# Reading an antibody interface on an OTU domain protein

The surface covered here belongs to an OTU domain-containing protein from Endopterygota insects. It combines short stretches of helix with neighbouring loops, and mixes acidic and basic side chains with a few hydrophobic ones. The binder is an antibody Fv, with a heavy and a light chain.

Target sequence: MKREVLKIQGLLVPHHVVPIKGDGSCLFRALSFLIFNSQKQAPLVRRQIVQLVASDWHSFGILSHDANGDNYRSSADYLEEMSQPYCYGGYCELKAAARIYNYRFEVFRSGELYADAGNHGRAVRRLRFTRDLSCGHFDAYVPA

Starting design: VH: QVQLVQSGAELKKPGSSVKVSCKASGYNFNEYHMNWVKQAPGQGLEWIGRIFPGTRNTHYNQDFKDKATLTVDKSTNTAYMELSSLRSEDTAVYYCARLDIAGISDWGQGTLVTVSS VL: DIQMTQSPSTLSASVGDRVTITCKASENVYDYLSWYQQKPGKAPKLLIYGADILKTGVPSRFSGSGSGTDFTLTISSLQPDDFATYYCGQIYSKPSTFGQGTKVEVK

Predicted starting complex, target first:
Amino acid sequence: MKREVLKIQGLLVPHHVVPIKGDGSCLFRALSFLIFNSQKQAPLVRRQIVQLVASDWHSFGILSHDANGDNYRSSADYLEEMSQPYCYGGYCELKAAARIYNYRFEVFRSGELYADAGNHGRAVRRLRFTRDLSCGHFDAYVPA
Amino acid sequence: QVQLVQSGAELKKPGSSVKVSCKASGYNFNEYHMNWVKQAPGQGLEWIGRIFPGTRNTHYNQDFKDKATLTVDKSTNTAYMELSSLRSEDTAVYYCARLDIAGISDWGQGTLVTVSS
Amino acid sequence: DIQMTQSPSTLSASVGDRVTITCKASENVYDYLSWYQQKPGKAPKLLIYGADILKTGVPSRFSGSGSGTDFTLTISSLQPDDFATYYCGQIYSKPSTFGQGTKVEVK
Repeated sequence: MKREVLKIQGLLVPHHVVPIKGDGSCLFRALSFLIFNSQKQAPLVRRQIVQLVASDWHSFGILSHDANGDNYRSSADYLEEMSQPYCYGGYCELKAAARIYNYRFEVFRSGELYADAGNHGRAVRRLRFTRDLSCGHFDAYVPA
Repeated sequence: QVQLVQSGAELKKPGSSVKVSCKASGYNFNEYHMNWVKQAPGQGLEWIGRIFPGTRNTHYNQDFKDKATLTVDKSTNTAYMELSSLRSEDTAVYYCARLDIAGISDWGQGTLVTVSS
Repeated sequence: DIQMTQSPSTLSASVGDRVTITCKASENVYDYLSWYQQKPGKAPKLLIYGADILKTGVPSRFSGSGSGTDFTLTISSLQPDDFATYYCGQIYSKPSTFGQGTKVEVK
């Protein structure tokens, strides 16, 4: 199992990389693994996240990004597009996941904290983010 | 429970048109794509297109873009498919089916459209 | 368009047999592949989605496997209720497309 070291509160902490299938569902598969210990709930995780974003559009709309990097114009446009399996999720969807599930999510890039969502004090789940901005990929971390 | 109830069988003459309805219940109609699928007698399944009621955006199979028109009535939670310029090869059972997390999973009972002189 | 090709077109089997149906996609559909059962005069019924996820209420003798372009539906021990036509279908690319069907009939 591949092993990487994360910088957490000034300490170097080893983690195992859990590989996630690479496609437009990779964030949702990584979240499915971190929440349910299986990638198979990715379709359910996507639906729950996308429905929350659409239902609380005033909170999430400004965080949303379409394929061109622009915010979606409406919650209906968001729901239509983001419900499709080839649409990549990002920070908007991570923020929504933190509100739906009782976890704090921390995203690491090259071993350093890159983004986070959810309140301190919740159980922590960690994601690995790789590749450039145009084609990002998510894997999961588990403590080593 | 999700339920899709389609309008009854139609007997049509060549050159006419038909509008098939699909009334949805048991879920939020505006939040899922509605698909339409053709099955000619003794044949397999052929995707016609889909509509998203929340935006009314449609996507058509190229083979049906000049044949089928998909619309919705949000106030009655009803999807419609209109077939124009009917010909004998349009004789088929037509299904509406909802796209959900499991894919195209909830199907109506089907509507037989028969085109004959 | 992504073509879905099933094998075999027709399969004769007996109750208790292990039945295997294959589906090949002309392009990568990842795991966005479903299996359907259809009996005469009825709408298709979803059995498996995401290539290997069993729909709630479907008997565990049904299973799916594969990813990318090559997929398999297996019935571990055929029951009388399982004589039907089976279709694969993909929802990765528009138009959504279905295999031509596999009729499982009494030997």

Numbering runs sequentially along each chain, with no antibody scheme applied. Every structure and binding outcome here is computed rather than measured. Each mutant is built on the best design so far, the current lead, and compared with it.

## 1. Heavy T55->P

Q: Heavy T55, in CDR-H2, rests against target A76 and E80 and hydrogen-bonds to E80. What would you expect T55->P to do to binding?

A: Probably weaken it greatly. The model finds no reliable pose. Proline has neither a hydroxyl nor a backbone NH to donate a hydrogen bond, and its ring may distort the loop.

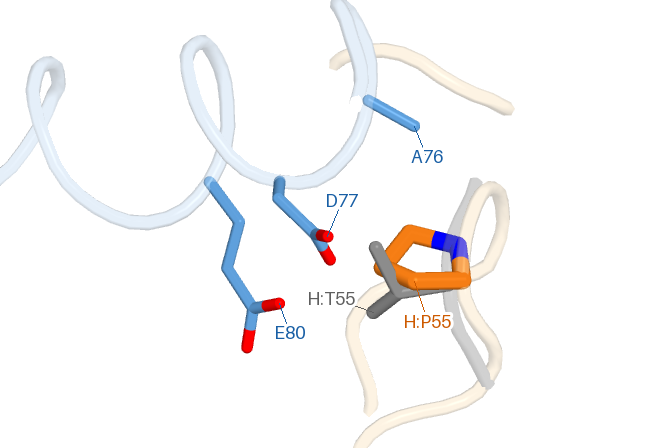
Heavy T55->P laid onto the earlier pose near target A76, D77 and E80, with the old side chain gray, the new one orange and target residues blue. Here and below, any dashes link polar atoms that lie close in one sampled model; a bond that most other predictions lack is treated as absent in the text.

## 2. Light Y30->R

Q: Light Y30, in CDR-L1, lies against target D23. How does Y30->R alter the interaction?

A: The predicted interaction is greatly diminished, and placement becomes uncertain. Arginine might seem a natural partner for aspartate, but this loop may need a flat ring more, and target K21 and R29 put positive charge nearby.

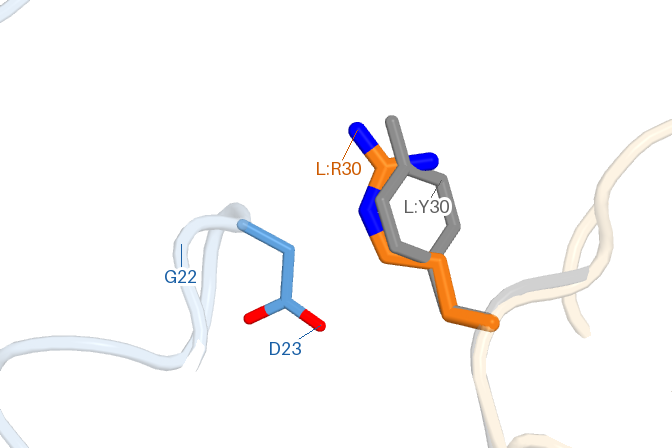
Light Y30->R overlaid on the earlier pose beside target G22 and D23.

## 3. Heavy Y32->A

Q: Heavy Y32, in CDR-H1, leans on target R47. If I introduce Y32->A, does binding go down?

A: Yes, predicted binding drops. Alanine keeps no stable contact. Heavy D100 gains a salt bridge to R47 and other contacts shift, but hydrogen bonds from heavy E31 to target Q51 and from light Y32 to the target P85 backbone disappear. The ring probably helps seat R47.

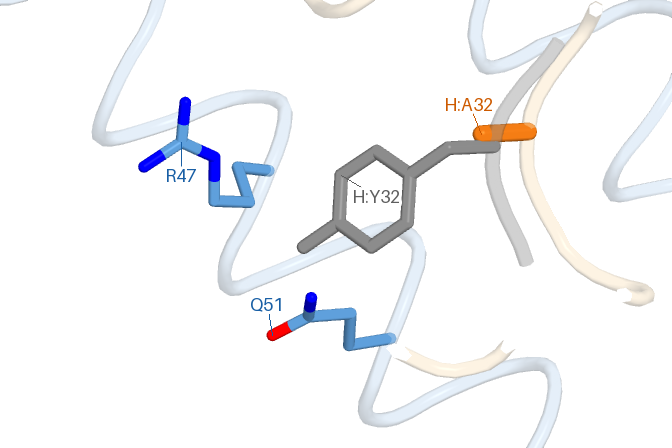
Heavy Y32->A with target R47 and Q51.

## 4. Heavy F52->Q and light I91->V

Q: Heavy F52, in CDR-H2, covers target L79 and E80, while light I91, in CDR-L3, only grazes target P85. With F52->Q and I91->V, is the binder better, worse or equivalent?

A: Predicted to be much worse, with no dependable pose. Polar glutamine is plausibly a poor cover for leucine, though this mutant cannot separate the two substitutions.

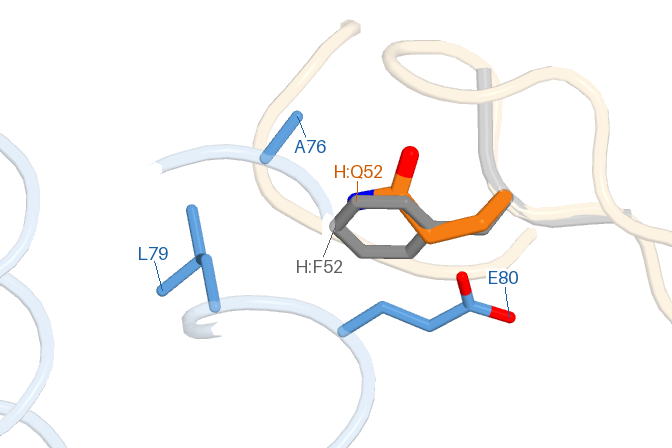
Heavy F52->Q superimposed on the earlier pose near target A76, L79 and E80.

## 5. Heavy F52->G

Q: Suppose heavy F52->G alone replaces the ring over target L79 and E80. What happens to binding?

A: It would probably weaken sharply. The model cannot settle on a complex. Glycine removes the whole side chain, likely leaving a gap and a floppier loop.

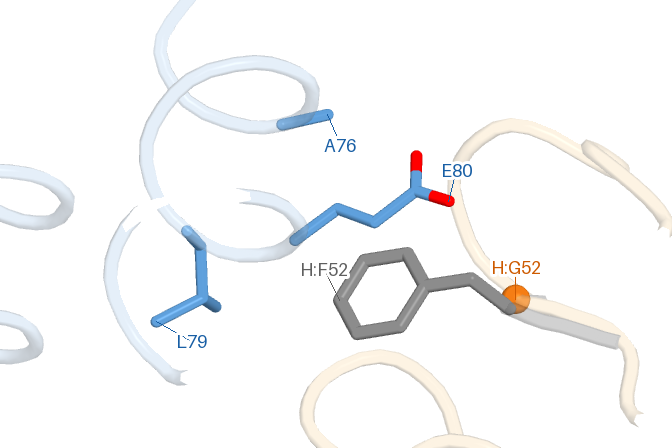
Heavy F52->G laid onto the earlier pose by target A76, L79 and E80.

## 6. Heavy F52->I

Q: Heavy F52->I offers target L79 and E80 a branched hydrophobic group in place of the ring. How does it stack up against the current lead?

A: Far behind in predicted binding, again without a trustworthy pose. Hydrophobicity alone seems insufficient, so phenylalanine's flat shape and reach probably matter.

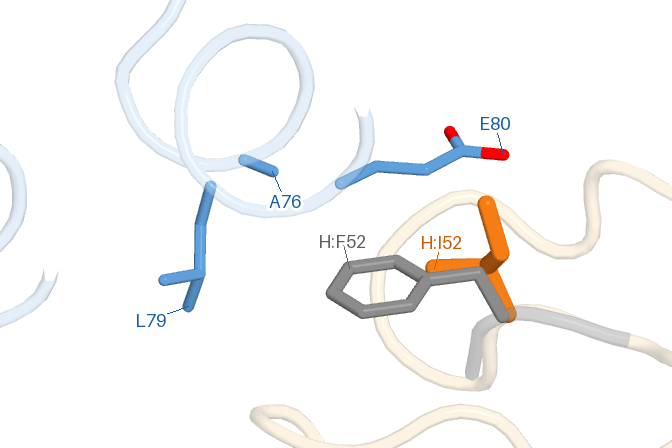
Heavy F52->I overlaid on the earlier pose near target A76, L79 and E80.

## 7. Heavy Y32->R and I101->V

Q: Heavy Y32 meets target R47, and heavy I101, in CDR-H3, nestles against target P43, L44 and R47. What would you expect from Y32->R with I101->V?

A: Probably weaker binding. Heavy R32 puts positive charge beside R47, while V101 keeps P43 and R47 but trades L44 for target R46. Heavy D100 again pairs with R47, and light Y32 loses its bond to the P85 backbone. Repulsion and reduced bulk could each contribute.

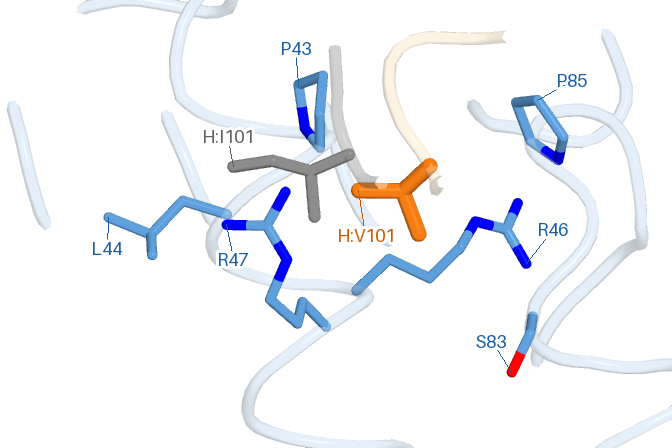
Heavy I101->V among target P43, L44, R46 and R47.

## 8. Light Y30->W

Q: Light Y30 sits on target D23. How does Y30->W alter the interaction?

A: The predicted interaction is enhanced. Tryptophan keeps D23 and also covers target G22. Glycine leaves its backbone exposed, which plausibly suits a broader ring. This mutant becomes the current lead.

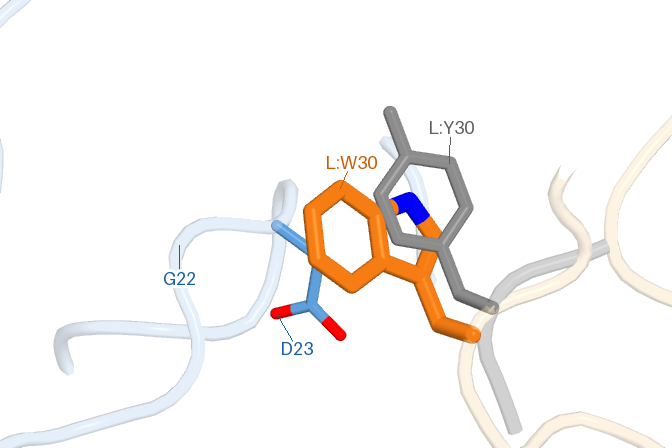
Light Y30->W against target G22 and D23.

## 9. Heavy Y32->G

Q: Heavy Y32 still rests on target R47. If I introduce Y32->G, does binding go down?

A: Yes, it is predicted to fall steeply, and no convincing pose emerges. Like alanine and arginine, glycine offers R47 no ring, and it may also loosen CDR-H1.

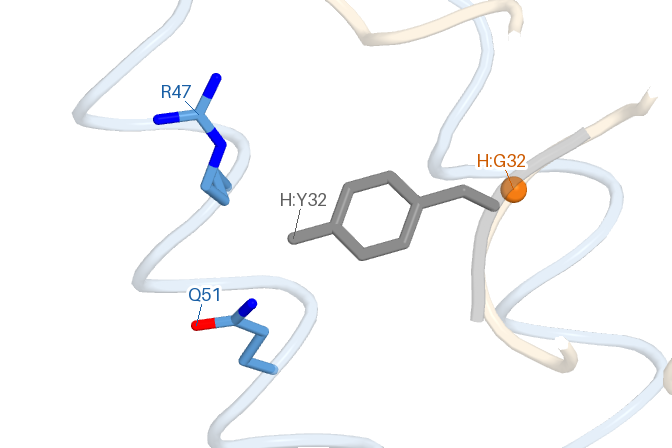
Heavy Y32->G near target R47 and Q51.

## 10. Heavy E31->S and F52->Y

Q: Heavy E31, in CDR-H1, holds target R47 by a salt bridge and a backbone hydrogen bond, hydrogen-bonds to Q51 and touches L79. Heavy F52 covers L79 and E80. Is E31->S with F52->Y better, worse or equivalent?

A: Much worse in the prediction, with the pose left uncertain. Serine gives up the charge that complements R47, and tyrosine's hydroxyl may crowd a snug site. Either could be responsible.

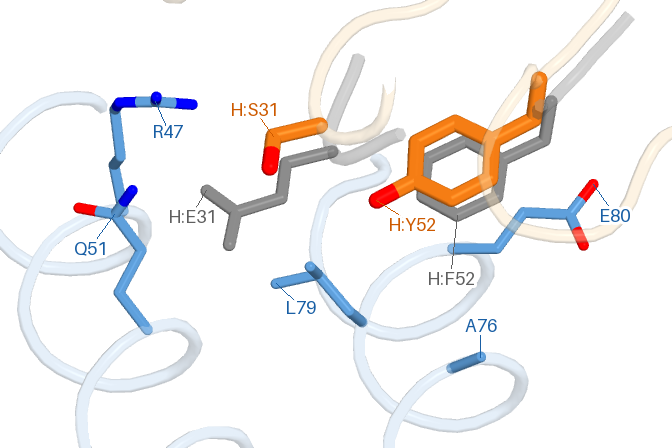
Heavy F52->Y and E31->S with target R47, Q51, A76, L79 and E80.

## 11. Heavy R50->D and light W30->R

Q: Heavy R50, in CDR-H2, hydrogen-bonds to target Q84, and light W30 covers target G22 and D23. Suppose we introduce R50->D and W30->R. What happens?

A: Binding would probably weaken. Heavy D50 makes no lasting contact, perhaps being too short, and light R30 touches D23 but not G22. Both losses may matter. The contacts do not explain why this drop is milder than with light Y30->R alone.

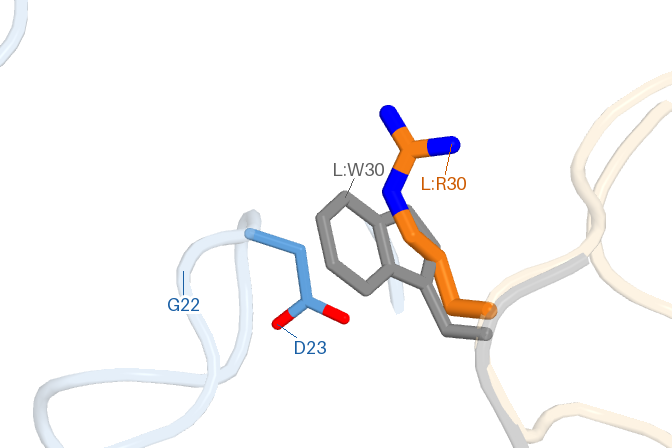
Light W30->R beside target G22 and D23.

## 12. Heavy H33->F and I101->Y

Q: Heavy H33, in CDR-H1, touches target E80, and heavy I101 meets target P43, L44 and R47. How does H33->F with I101->Y stack up against the current lead?

A: Ahead of it in predicted binding. F33 keeps E80 and reaches target Q84, while Y101 retains isoleucine's partners. Larger rings may fill the interface better, though neither substitution can be credited alone. Both carry forward.

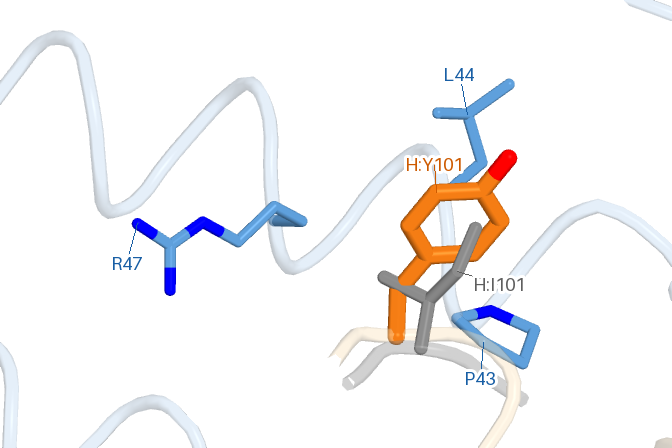
Heavy I101->Y against target P43, L44 and R47.

## 13. Heavy T55->S

Q: Heavy T55 now touches target A76, D77 and E80, and hydrogen-bonds to E80. What would you expect T55->S to do?

A: Probably very little. Serine loses the packing but keeps the hydrogen bond, and heavy H59 gains one to E80. Taken with the proline result, this suggests the hydroxyl matters more than the methyl. The current lead keeps threonine.

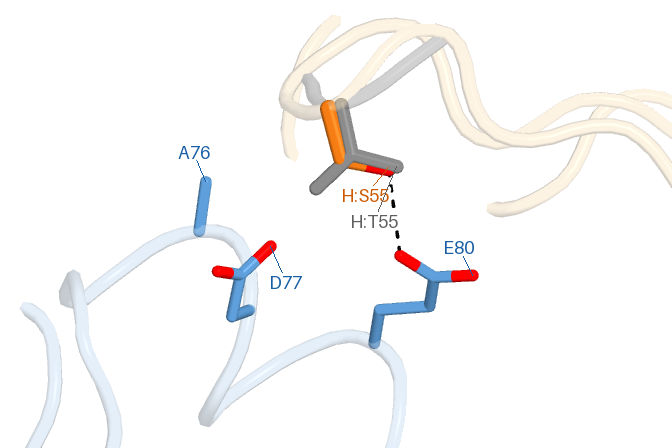
Heavy T55->S near target A76, D77 and E80.

## 14. Light P95->S

Q: Light P95, in CDR-L3, has no consistent contact with the target. How does P95->S alter the interaction?

A: The predicted interaction is enhanced. Serine makes no stable contact either, but light Y92, already on target Y86, now also meets P85. The effect is probably indirect, with a freer loop letting Y92 settle. This mutant becomes the current lead.

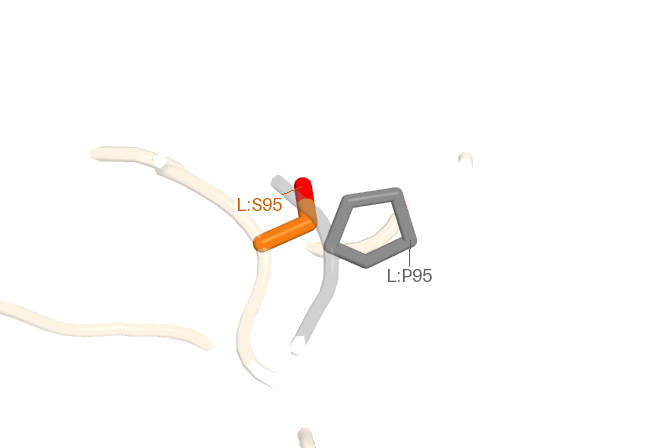
Light P95->S, with no target residue close enough to be drawn.

## 15. Light D31->H and D52->R

Q: Light D31, in CDR-L1, forms salt bridges with target K21 and R29, though it sits near the like-charged D23. Light D52, in CDR-L2, pairs with target K40. If I introduce D31->H and D52->R, does binding go down?

A: Yes, predicted binding drops sharply. H31 merely rests against K21, and R52 finds no regular partner. Losing these salt bridges likely outweighs any relief near D23, though each substitution's share is unknown.

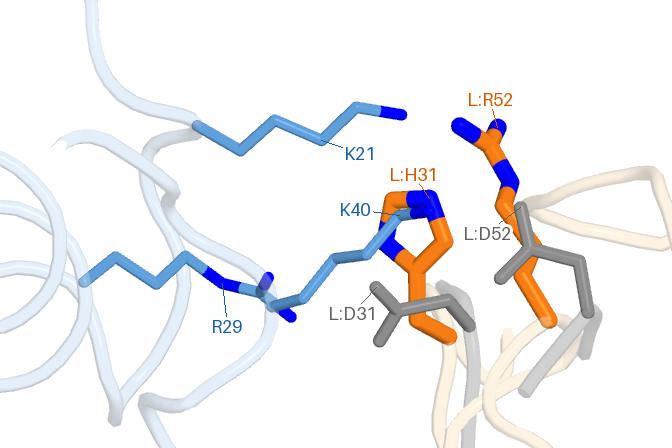
Light D31->H and D52->R with target K21, R29 and K40.

## What this target wants

The best design is mutant 14, carrying heavy H33->F and I101->Y with light Y30->W and P95->S. It has a confidently modelled interface and is predicted to bind far better than the start.

Final design: VH: QVQLVQSGAELKKPGSSVKVSCKASGYNFNEYFMNWVKQAPGQGLEWIGRIFPGTRNTHYNQDFKDKATLTVDKSTNTAYMELSSLRSEDTAVYYCARLDYAGISDWGQGTLVTVSS VL: DIQMTQSPSTLSASVGDRVTITCKASENVWDYLSWYQQKPGKAPKLLIYGADILKTGVPSRFSGSGSGTDFTLTISSLQPDDFATYYCGQIYSKSSTFGQGTKVEVK

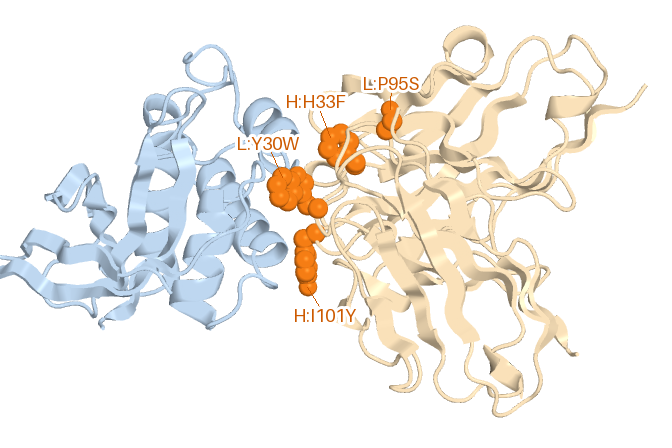
The final complex, with the target pale blue, the binder pale orange and side chains that differ from the start as orange spheres.

The predictions favor aromatic cover: heavy F52 over target L79 and E80, heavy Y32 against R47, and light W30 across G22 and D23. Heavy F33 and Y101 are favored as a pair, on E80 and the P43, L44 and R47 patch respectively.

Around these rings, they favor a small hydroxyl side chain at heavy 55 for target E80, and serine over proline at light 95. On evidence from paired substitutions only, they also favor keeping heavy R50 for Q84 and acids facing the target's basic residues: heavy E31 for R47, light D31 for K21 and R29, and light D52 for K40.

The changes to avoid, by these predictions, are replacing heavy F52, stripping the ring from heavy 32, putting proline at heavy 55 or arginine at light 30, and removing both light-chain aspartates.